Interviewer: The target is a bacterial ACT domain-containing protein: MPRGNMIFFTNDDKPGVIGGIGTVLGKCNVNIAGMHLGRERQGGRALALLLVDDPVRTEVIEQVRKLANILSAKVVRV

The starting nanobody, numbered sequentially, is: QVQLQESGGGLVQAGGSLRLSCAASGQTDSLDLVGWFRQAPGKEREFVALISLGYEFTYYADSVQGRFTISRDNAETTVYLQMNSLKPEDTAVYYCAAVDLDEDEIYAEFNYWGQGTQVTVSS

Modelled complex:
Amino acid sequence: MPRGNMIFFTNDDKPGVIGGIGTVLGKCNVNIAGMHLGRERQGGRALALLLVDDPVRTEVIEQVRKLANILSAKVVRV
Amino acid sequence: QVQLQESGGGLVQAGGSLRLSCAASGQTDSLDLVGWFRQAPGKEREFVALISLGYEFTYYADSVQGRFTISRDNAETTVYLQMNSLKPEDTAVYYCAAVDLDEDEIYAEFNYWGQGTQVTVSS
Repeated sequence: MPRGNMIFFTNDDKPGVIGGIGTVLGKCNVNIAGMHLGRERQGGRALALLLVDDPVRTEVIEQVRKLANILSAKVVRV
Repeated sequence: QVQLQESGGGLVQAGGSLRLSCAASGQTDSLDLVGWFRQAPGKEREFVALISLGYEFTYYADSVQGRFTISRDNAETTVYLQMNSLKPEDTAVYYCAAVDLDEDEIYAEFNYWGQGTQVTVSS
């Protein structure tokens, strides 16, 4: 069950993109409780949902947004 | 403007099935995610399932995983929630909700909501 914070990333579907996200989150001490991925229906992009234990600070999302091949990063409160 | 209308709720015995529909109308081209939420009397609204309109992506709350399936038609105007193996604890008003994920915003929430449809599961 989502705990009120879903983090969505869209990215070009290139090798190493998910690893880059993980490295940023690891350096920011964000614990990932789950990860789910889906590909764009038409195109070469992907959507990732990350479930995290604690609210993620804006600075962390901004760092992810700076990674190569990341097209968007958003927090959706549920 | 987007309007959402749920249908398909009703009374069913435990172990039974229902299929909810969410019809979207208006400026639906910008919608990114559609989800189902539910609220039982005296409880907070909780997430049930979501589907991406642009990606091959669905996600479910643990309490419904394996029993509920979210899907959409090929015209992308109606989203469905197939509910199987229903339990009395699934009794709630079920809401369809949607969000347009603005590229410039970090925070978003489901901002379009339907009126809700009652699901009652008798023991």

Designer: All structures and binding changes here are computational predictions, not observations.

Interviewer: What does Y55→K/F57→H/A108→I do to affinity?

Designer: It sharply reduces predicted affinity. In CDR2, Y55 lies against target T10, R39, E40 and R45 to L47, while F57 covers target H36 to G38, L47 and L49. Lysine retains only E40, histidine turns toward R39 and E40, and the nanobody shifts. CDR3's I108 keeps its backbone bonds, so I suspect the lost CDR2 packing.

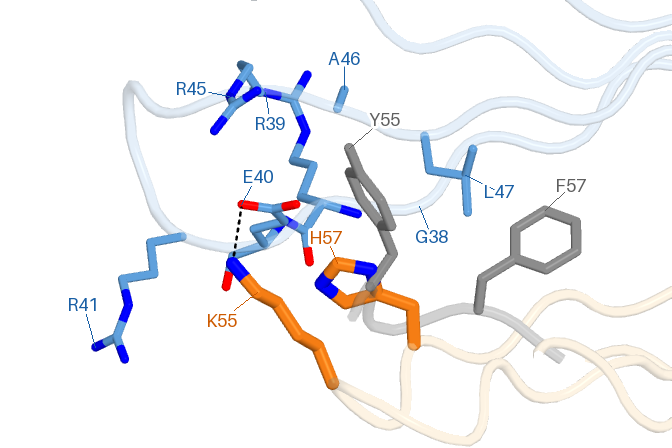
F57→H and Y55→K near target R39, E40 and L47, with old side chains gray, new ones orange and target residues blue. In every panel, a dashed line is a polar contact in that particular model; a bond that most other predictions lack is treated as absent in the text.

Interviewer: Where does L33→Y/F57→W/A108→L stand relative to the best design so far?

Designer: Far behind, in the prediction. CDR1's L33 originally touches target F8. All three side chains grow, so crowding is possible, but no reliable arrangement emerges to show it.

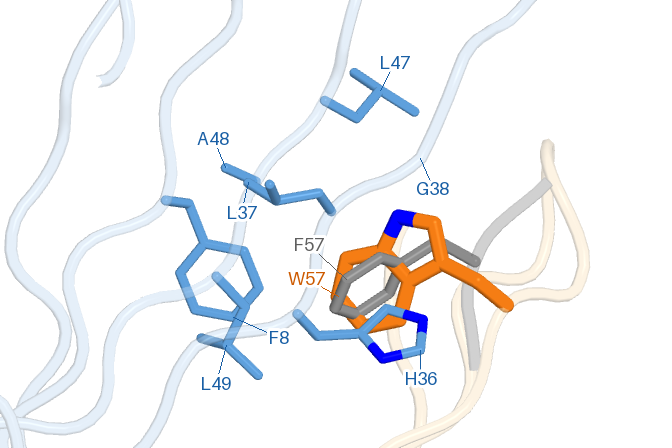
F57→W near target H36, L47 and L49.

Interviewer: True or false: Y55→F/E56→D would favor binding.

Designer: False; predicted binding is essentially unchanged. F55 keeps tyrosine's packing, suggesting the hydroxyl is dispensable, though a backbone hydrogen bond to target R41 goes. D56 retains its backbone bond to target R39 and adds a salt bridge to R41, without net benefit.

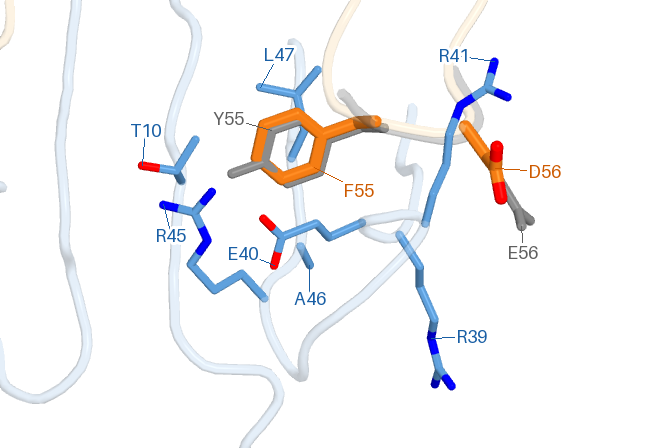
Y55→F and E56→D near target R39, R41 and L47.

Interviewer: Does F57→Y/F110→L gain or lose affinity?

Designer: It is predicted to lose a great deal. Y57 abandons target H36, L37 and L49 and bonds to the target's E40 backbone, and the nanobody shifts. CDR3's L110 still touches target V76 and V78, so the likelier problem is a hydroxyl ill suited to the greasy patch at 57.

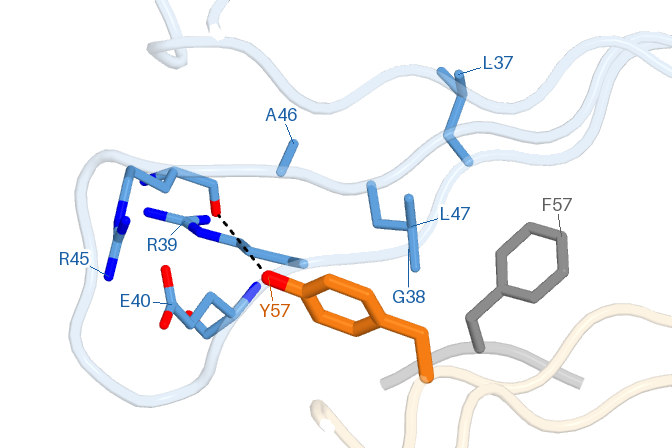
F57→Y near target G38, E40 and L47.

Interviewer: Is S52→T/F110→W likely to harm binding?

Designer: Yes, it is likely harmful. With threonine at 52, both that residue and binder G54 lose backbone bonds to target R41, perhaps because branching disturbs the loop. W110 trades target V78 for a bond to the R77 backbone. This mutant cannot separate the effects.

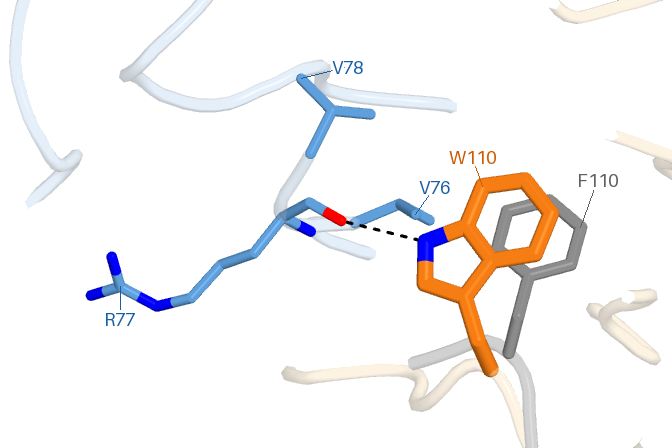
F110→W beside target V76, R77 and V78.

Interviewer: What does G54→D/F57→G do to affinity?

Designer: It lowers computed affinity. G54's backbone bond to target R41 disappears, possibly because the turn needs glycine's flexibility. Position 57 loses all its packing. The nanobody shifts, and its Y59 reaches target G38 and L47, evidently without compensating.

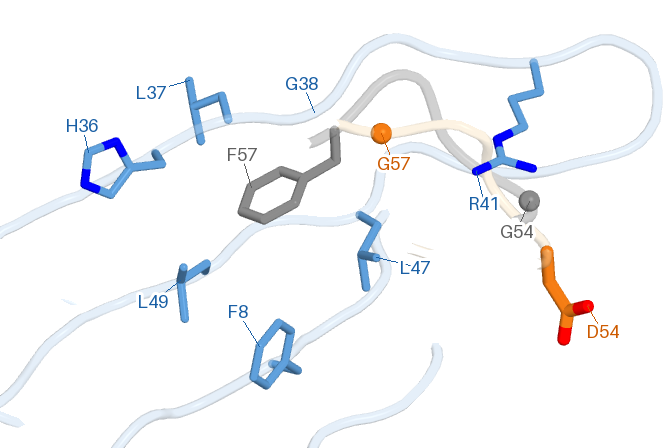
F57→G and G54→D near target H36, R41 and L49.

Interviewer: Where does L50→D/F57→N/E105→L stand?

Designer: Far behind in predicted binding, with no dependable model of the complex. Originally, binder L50 touches target M6, and E105 makes backbone bonds to target R65 and K74. Polar groups at 50 and 57 would face hydrophobic surface, a plausible but unconfirmed explanation.

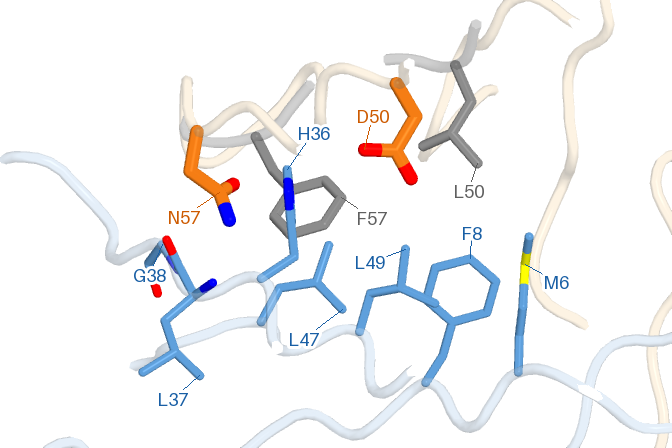
F57→N and L50→D near target M6, L47 and L49.

Interviewer: True or false: Y59→S/D102→P would favor binding.

Designer: False; it is expected to disfavor binding. Y59 spans target M6, H36, L49 and L51, whereas serine reaches only H36, albeit with a hydrogen bond. P102 preserves the backbone bond to target K74, which points toward the missing ring.

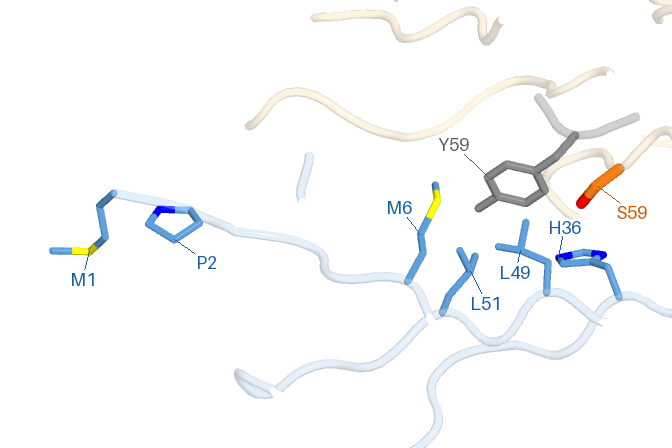
Y59→S near target M6, H36, L49 and L51.

Interviewer: Does F57→L/A108→V gain or lose affinity?

Designer: It gains predicted affinity and becomes the best design so far, so both mutations carry forward. L57 keeps target H36, L37, L47 and L49, giving up only G38. V108 preserves backbone bonds to target V75 and R77 and adds contact with V76. Binder L53 also gains a backbone bond to target R41. Modest hydrophobic side chains seem to fit both sites, though neither earns separate credit.

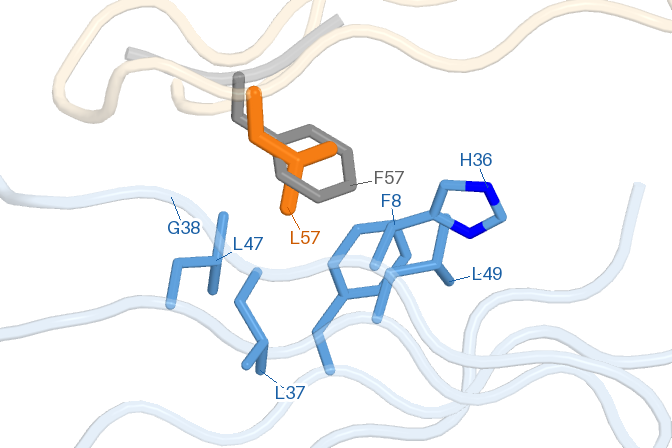
F57→L near target H36, L37, L47 and L49.

Interviewer: Is Y55→W/L101→D/E103→D likely to harm binding?

Designer: Yes, the prediction is weaker binding. W55 keeps most of its packing, but binder residues 52 to 55 lose their bonds to target R41, perhaps displaced by the larger ring. D103 loses a backbone bond to target K74. Salt bridges to K74 from binder D101 and D32 do not make up the difference.

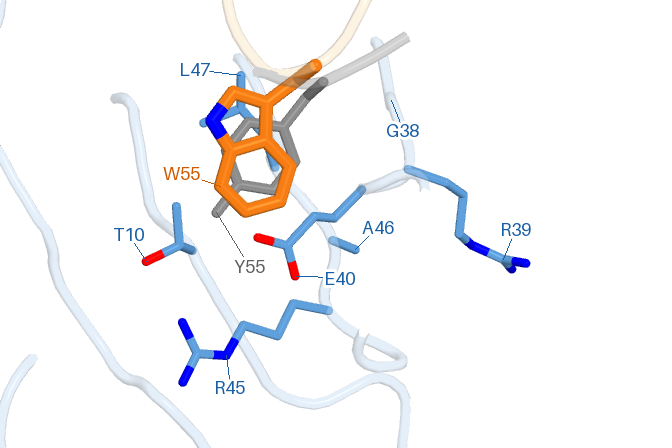
Y55→W near target T10, E40 and L47.

Interviewer: What does L50→F/L101→H/D102→F do to affinity?

Designer: It greatly reduces modelled affinity. F50 adds target L49 to M6 and F8, and F102 picks up target F8, K74 and V76, while H101 makes no lasting contact. Yet binder S52, L53 and Y55 lose their bonds to target R41. Extra bulk may push CDR2 out of place.

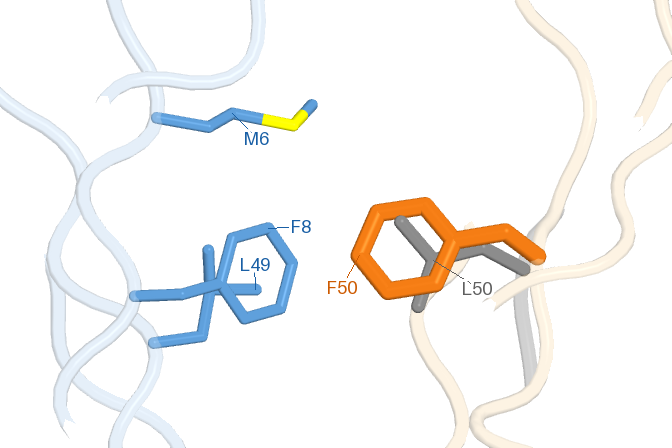
L50→F near target M6, F8 and L49.

Interviewer: Where does L53→F/Y55→N stand?

Designer: Behind the best design so far, computationally. F53 loses its hold on target R41. N55 bonds to the backbone of target R39 and L47 but gives up T10, E40 and R45. Neighboring CDR2 backbone bonds also vanish, so the new polar contacts seem a poor exchange.

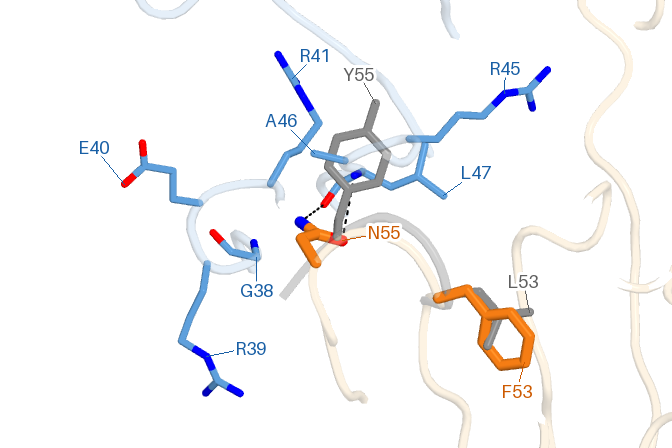
Y55→N and L53→F near target R39, R41 and L47.

Interviewer: True or false: L101→E/V108→P would favor binding.

Designer: False; predicted binding weakens. L101 only grazes the target, and glutamate finds no stable partner. P108 loses both backbone bonds to target V75 and R77. Proline has no amide hydrogen to donate, which probably spoils pairing with that strand.

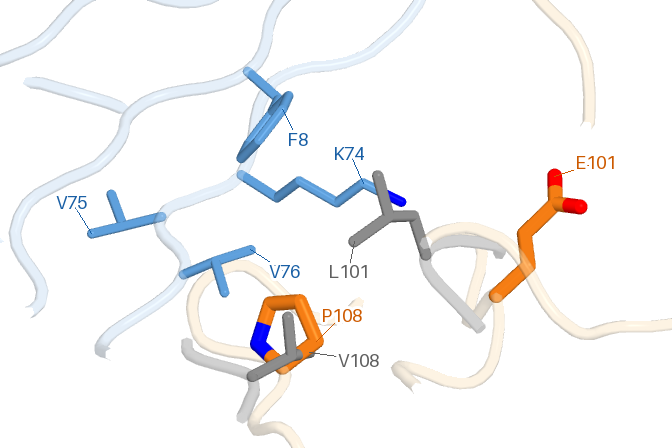
V108→P and L101→E near target K74, V75 and V76.

Interviewer: Does Y59→H/D102→F gain or lose affinity?

Designer: Neither; predicted affinity is about the same. H59 loses target M6 but keeps H36, L49 and L51 and hydrogen-bonds to H36. Unlike serine, its ring preserves most of the coverage. Position 102 just brushes target K74 either way.

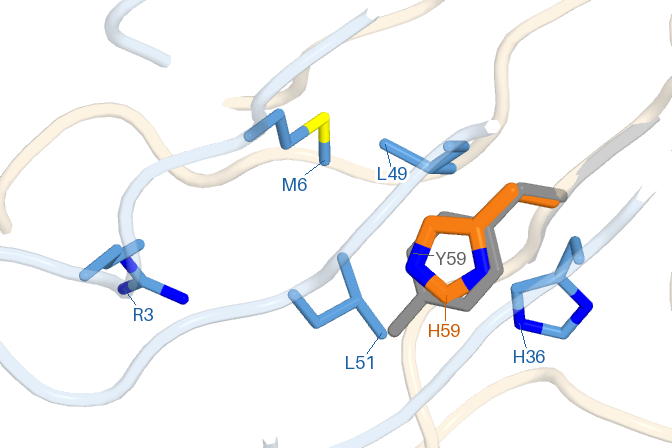
Y59→H near target H36, L49 and L51.

Interviewer: Is L33→F/L50→M/S52→T likely to harm binding?

Designer: Yes, likely very harmful. F33 still touches target F8, but M50 loses it, keeping only M6. Binder residues 52 to 54 lose their bonds to target R41, echoing the earlier T52 mutant, though threonine is again not isolated.

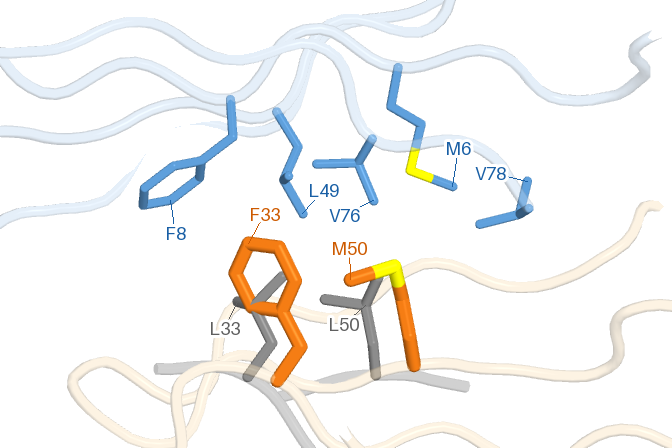
L33→F and L50→M near target M6 and F8.

Interviewer: What does L33→P/Y107→G/E109→S do to affinity?

Designer: Predicted affinity falls steeply. Y107 hydrogen-bonds to target V56 and T58 and rests against T58 and V75; glycine leaves only a faint V75 contact, probably removing an anchor. P33 keeps target F8 and S109 bonds to the target's R77 backbone, but several CDR2 bonds disappear too.

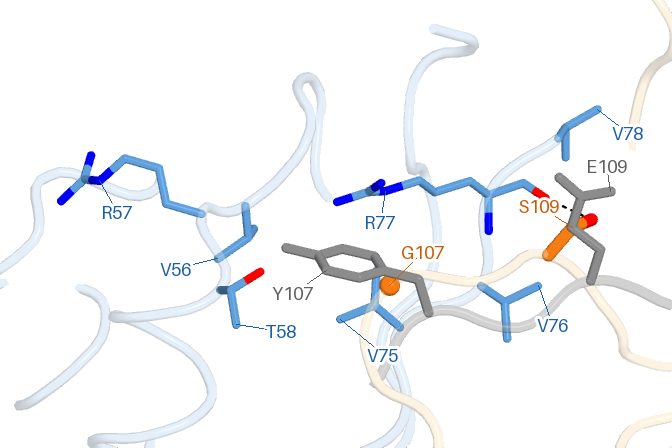
Y107→G and E109→S near target T58, V75 and R77.

Interviewer: Where does E103→Y/F110→W stand?

Designer: Roughly level in predicted binding. Y103 retains the backbone bond to target K74, which needs no particular side chain. W110 again exchanges target V78 for the R77 backbone, while framework F47 picks up V78. Tryptophan's tolerance here casts more suspicion on its earlier companion, T52.

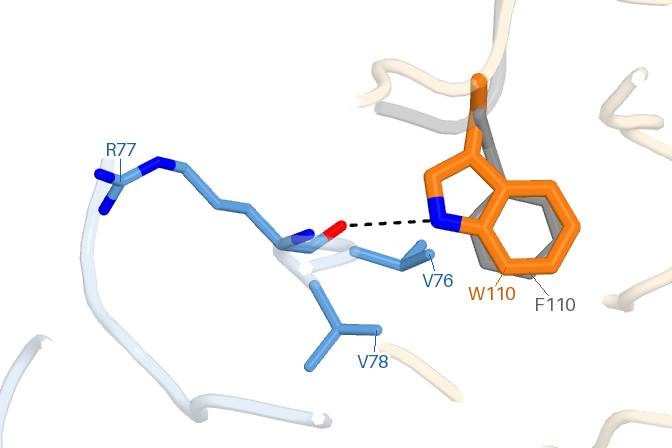
F110→W beside target V76, R77 and V78.

Interviewer: True or false: E105→D/V108→L would favor binding.

Designer: False; computed binding hardly changes. D105 keeps the backbone bond to target K74. L108 touches target K74 instead of V76 and preserves both strand bonds, which seem to matter more than its exact size.

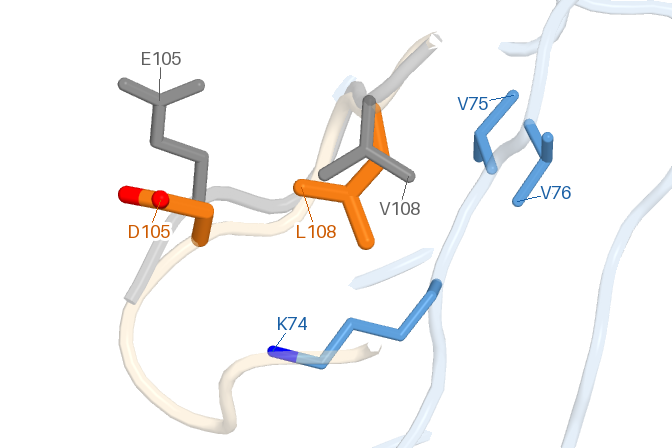
V108→L and E105→D near target K74, V75 and V76.

Interviewer: Does Y55→F/V99→L/L101→F gain or lose affinity?

Designer: It gains predicted affinity, and all three mutations are kept. F55 retains tyrosine's contacts. L99 reaches target V76, where valine had no lasting contact, and F101 settles against target F8 and K74, although binder E103 loses its K74 bond. Since F55 appeared in a neutral mutant earlier, the added CDR3 packing is the likelier cause.

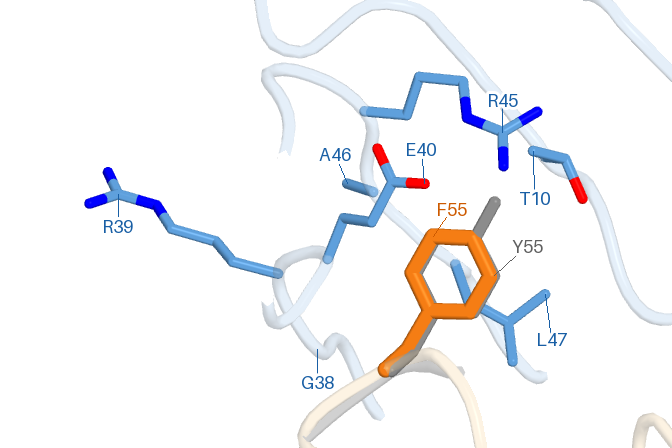
Y55→F near target T10, R39, E40 and L47.

Interviewer: Which design is best overall?

Designer: That one, carrying Y55→F/F57→L/V99→L/L101→F/A108→V. It has a confidently modelled interface and is predicted to bind far better than the start: QVQLQESGGGLVQAGGSLRLSCAASGQTDSLDLVGWFRQAPGKEREFVALISLGFELTYYADSVQGRFTISRDNAETTVYLQMNSLKPEDTAVYYCAALDFDEDEIYVEFNYWGQGTQVTVSS

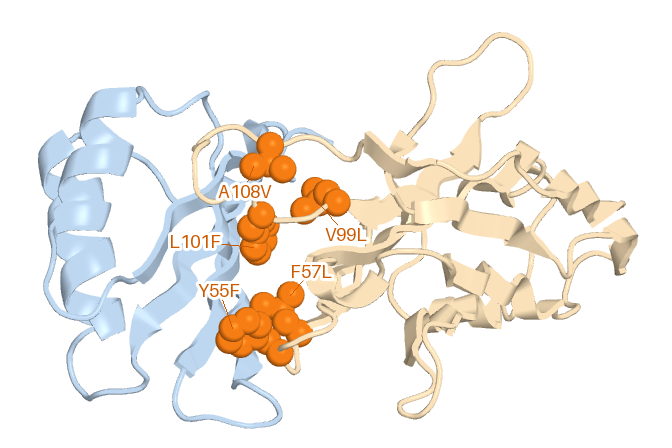
The final complex, with the target pale blue, the binder pale orange and changed side chains as orange spheres.

Interviewer: What does this target want from a binder?

Designer: The predictions favor hydrophobic coverage of its strands, held by backbone bonds from both CDR2 and CDR3. In the binder's CDR2, that means phenylalanine or tyrosine at 55, leucine at 57 against target L47 and L49, and a ring at 59. Keeping L50, S52 and G54 appears to help the loop hold target R39 and R41.

In CDR3, they favor leucine at 99 and phenylalanine at 101, covering target V76, F8 and K74. They also favor Y107 beside target T58, valine or leucine at 108 bonding to target V75, and an aromatic at 110. Binder positions 102, 103 and 105 look more forgiving.

Avoid polar, tiny or oversized residues at 57, extra bulk at 50 and 52, proline at 108, and trading packing or backbone bonds for salt bridges. These mutations all come in combinations, so each single-position preference remains an inference.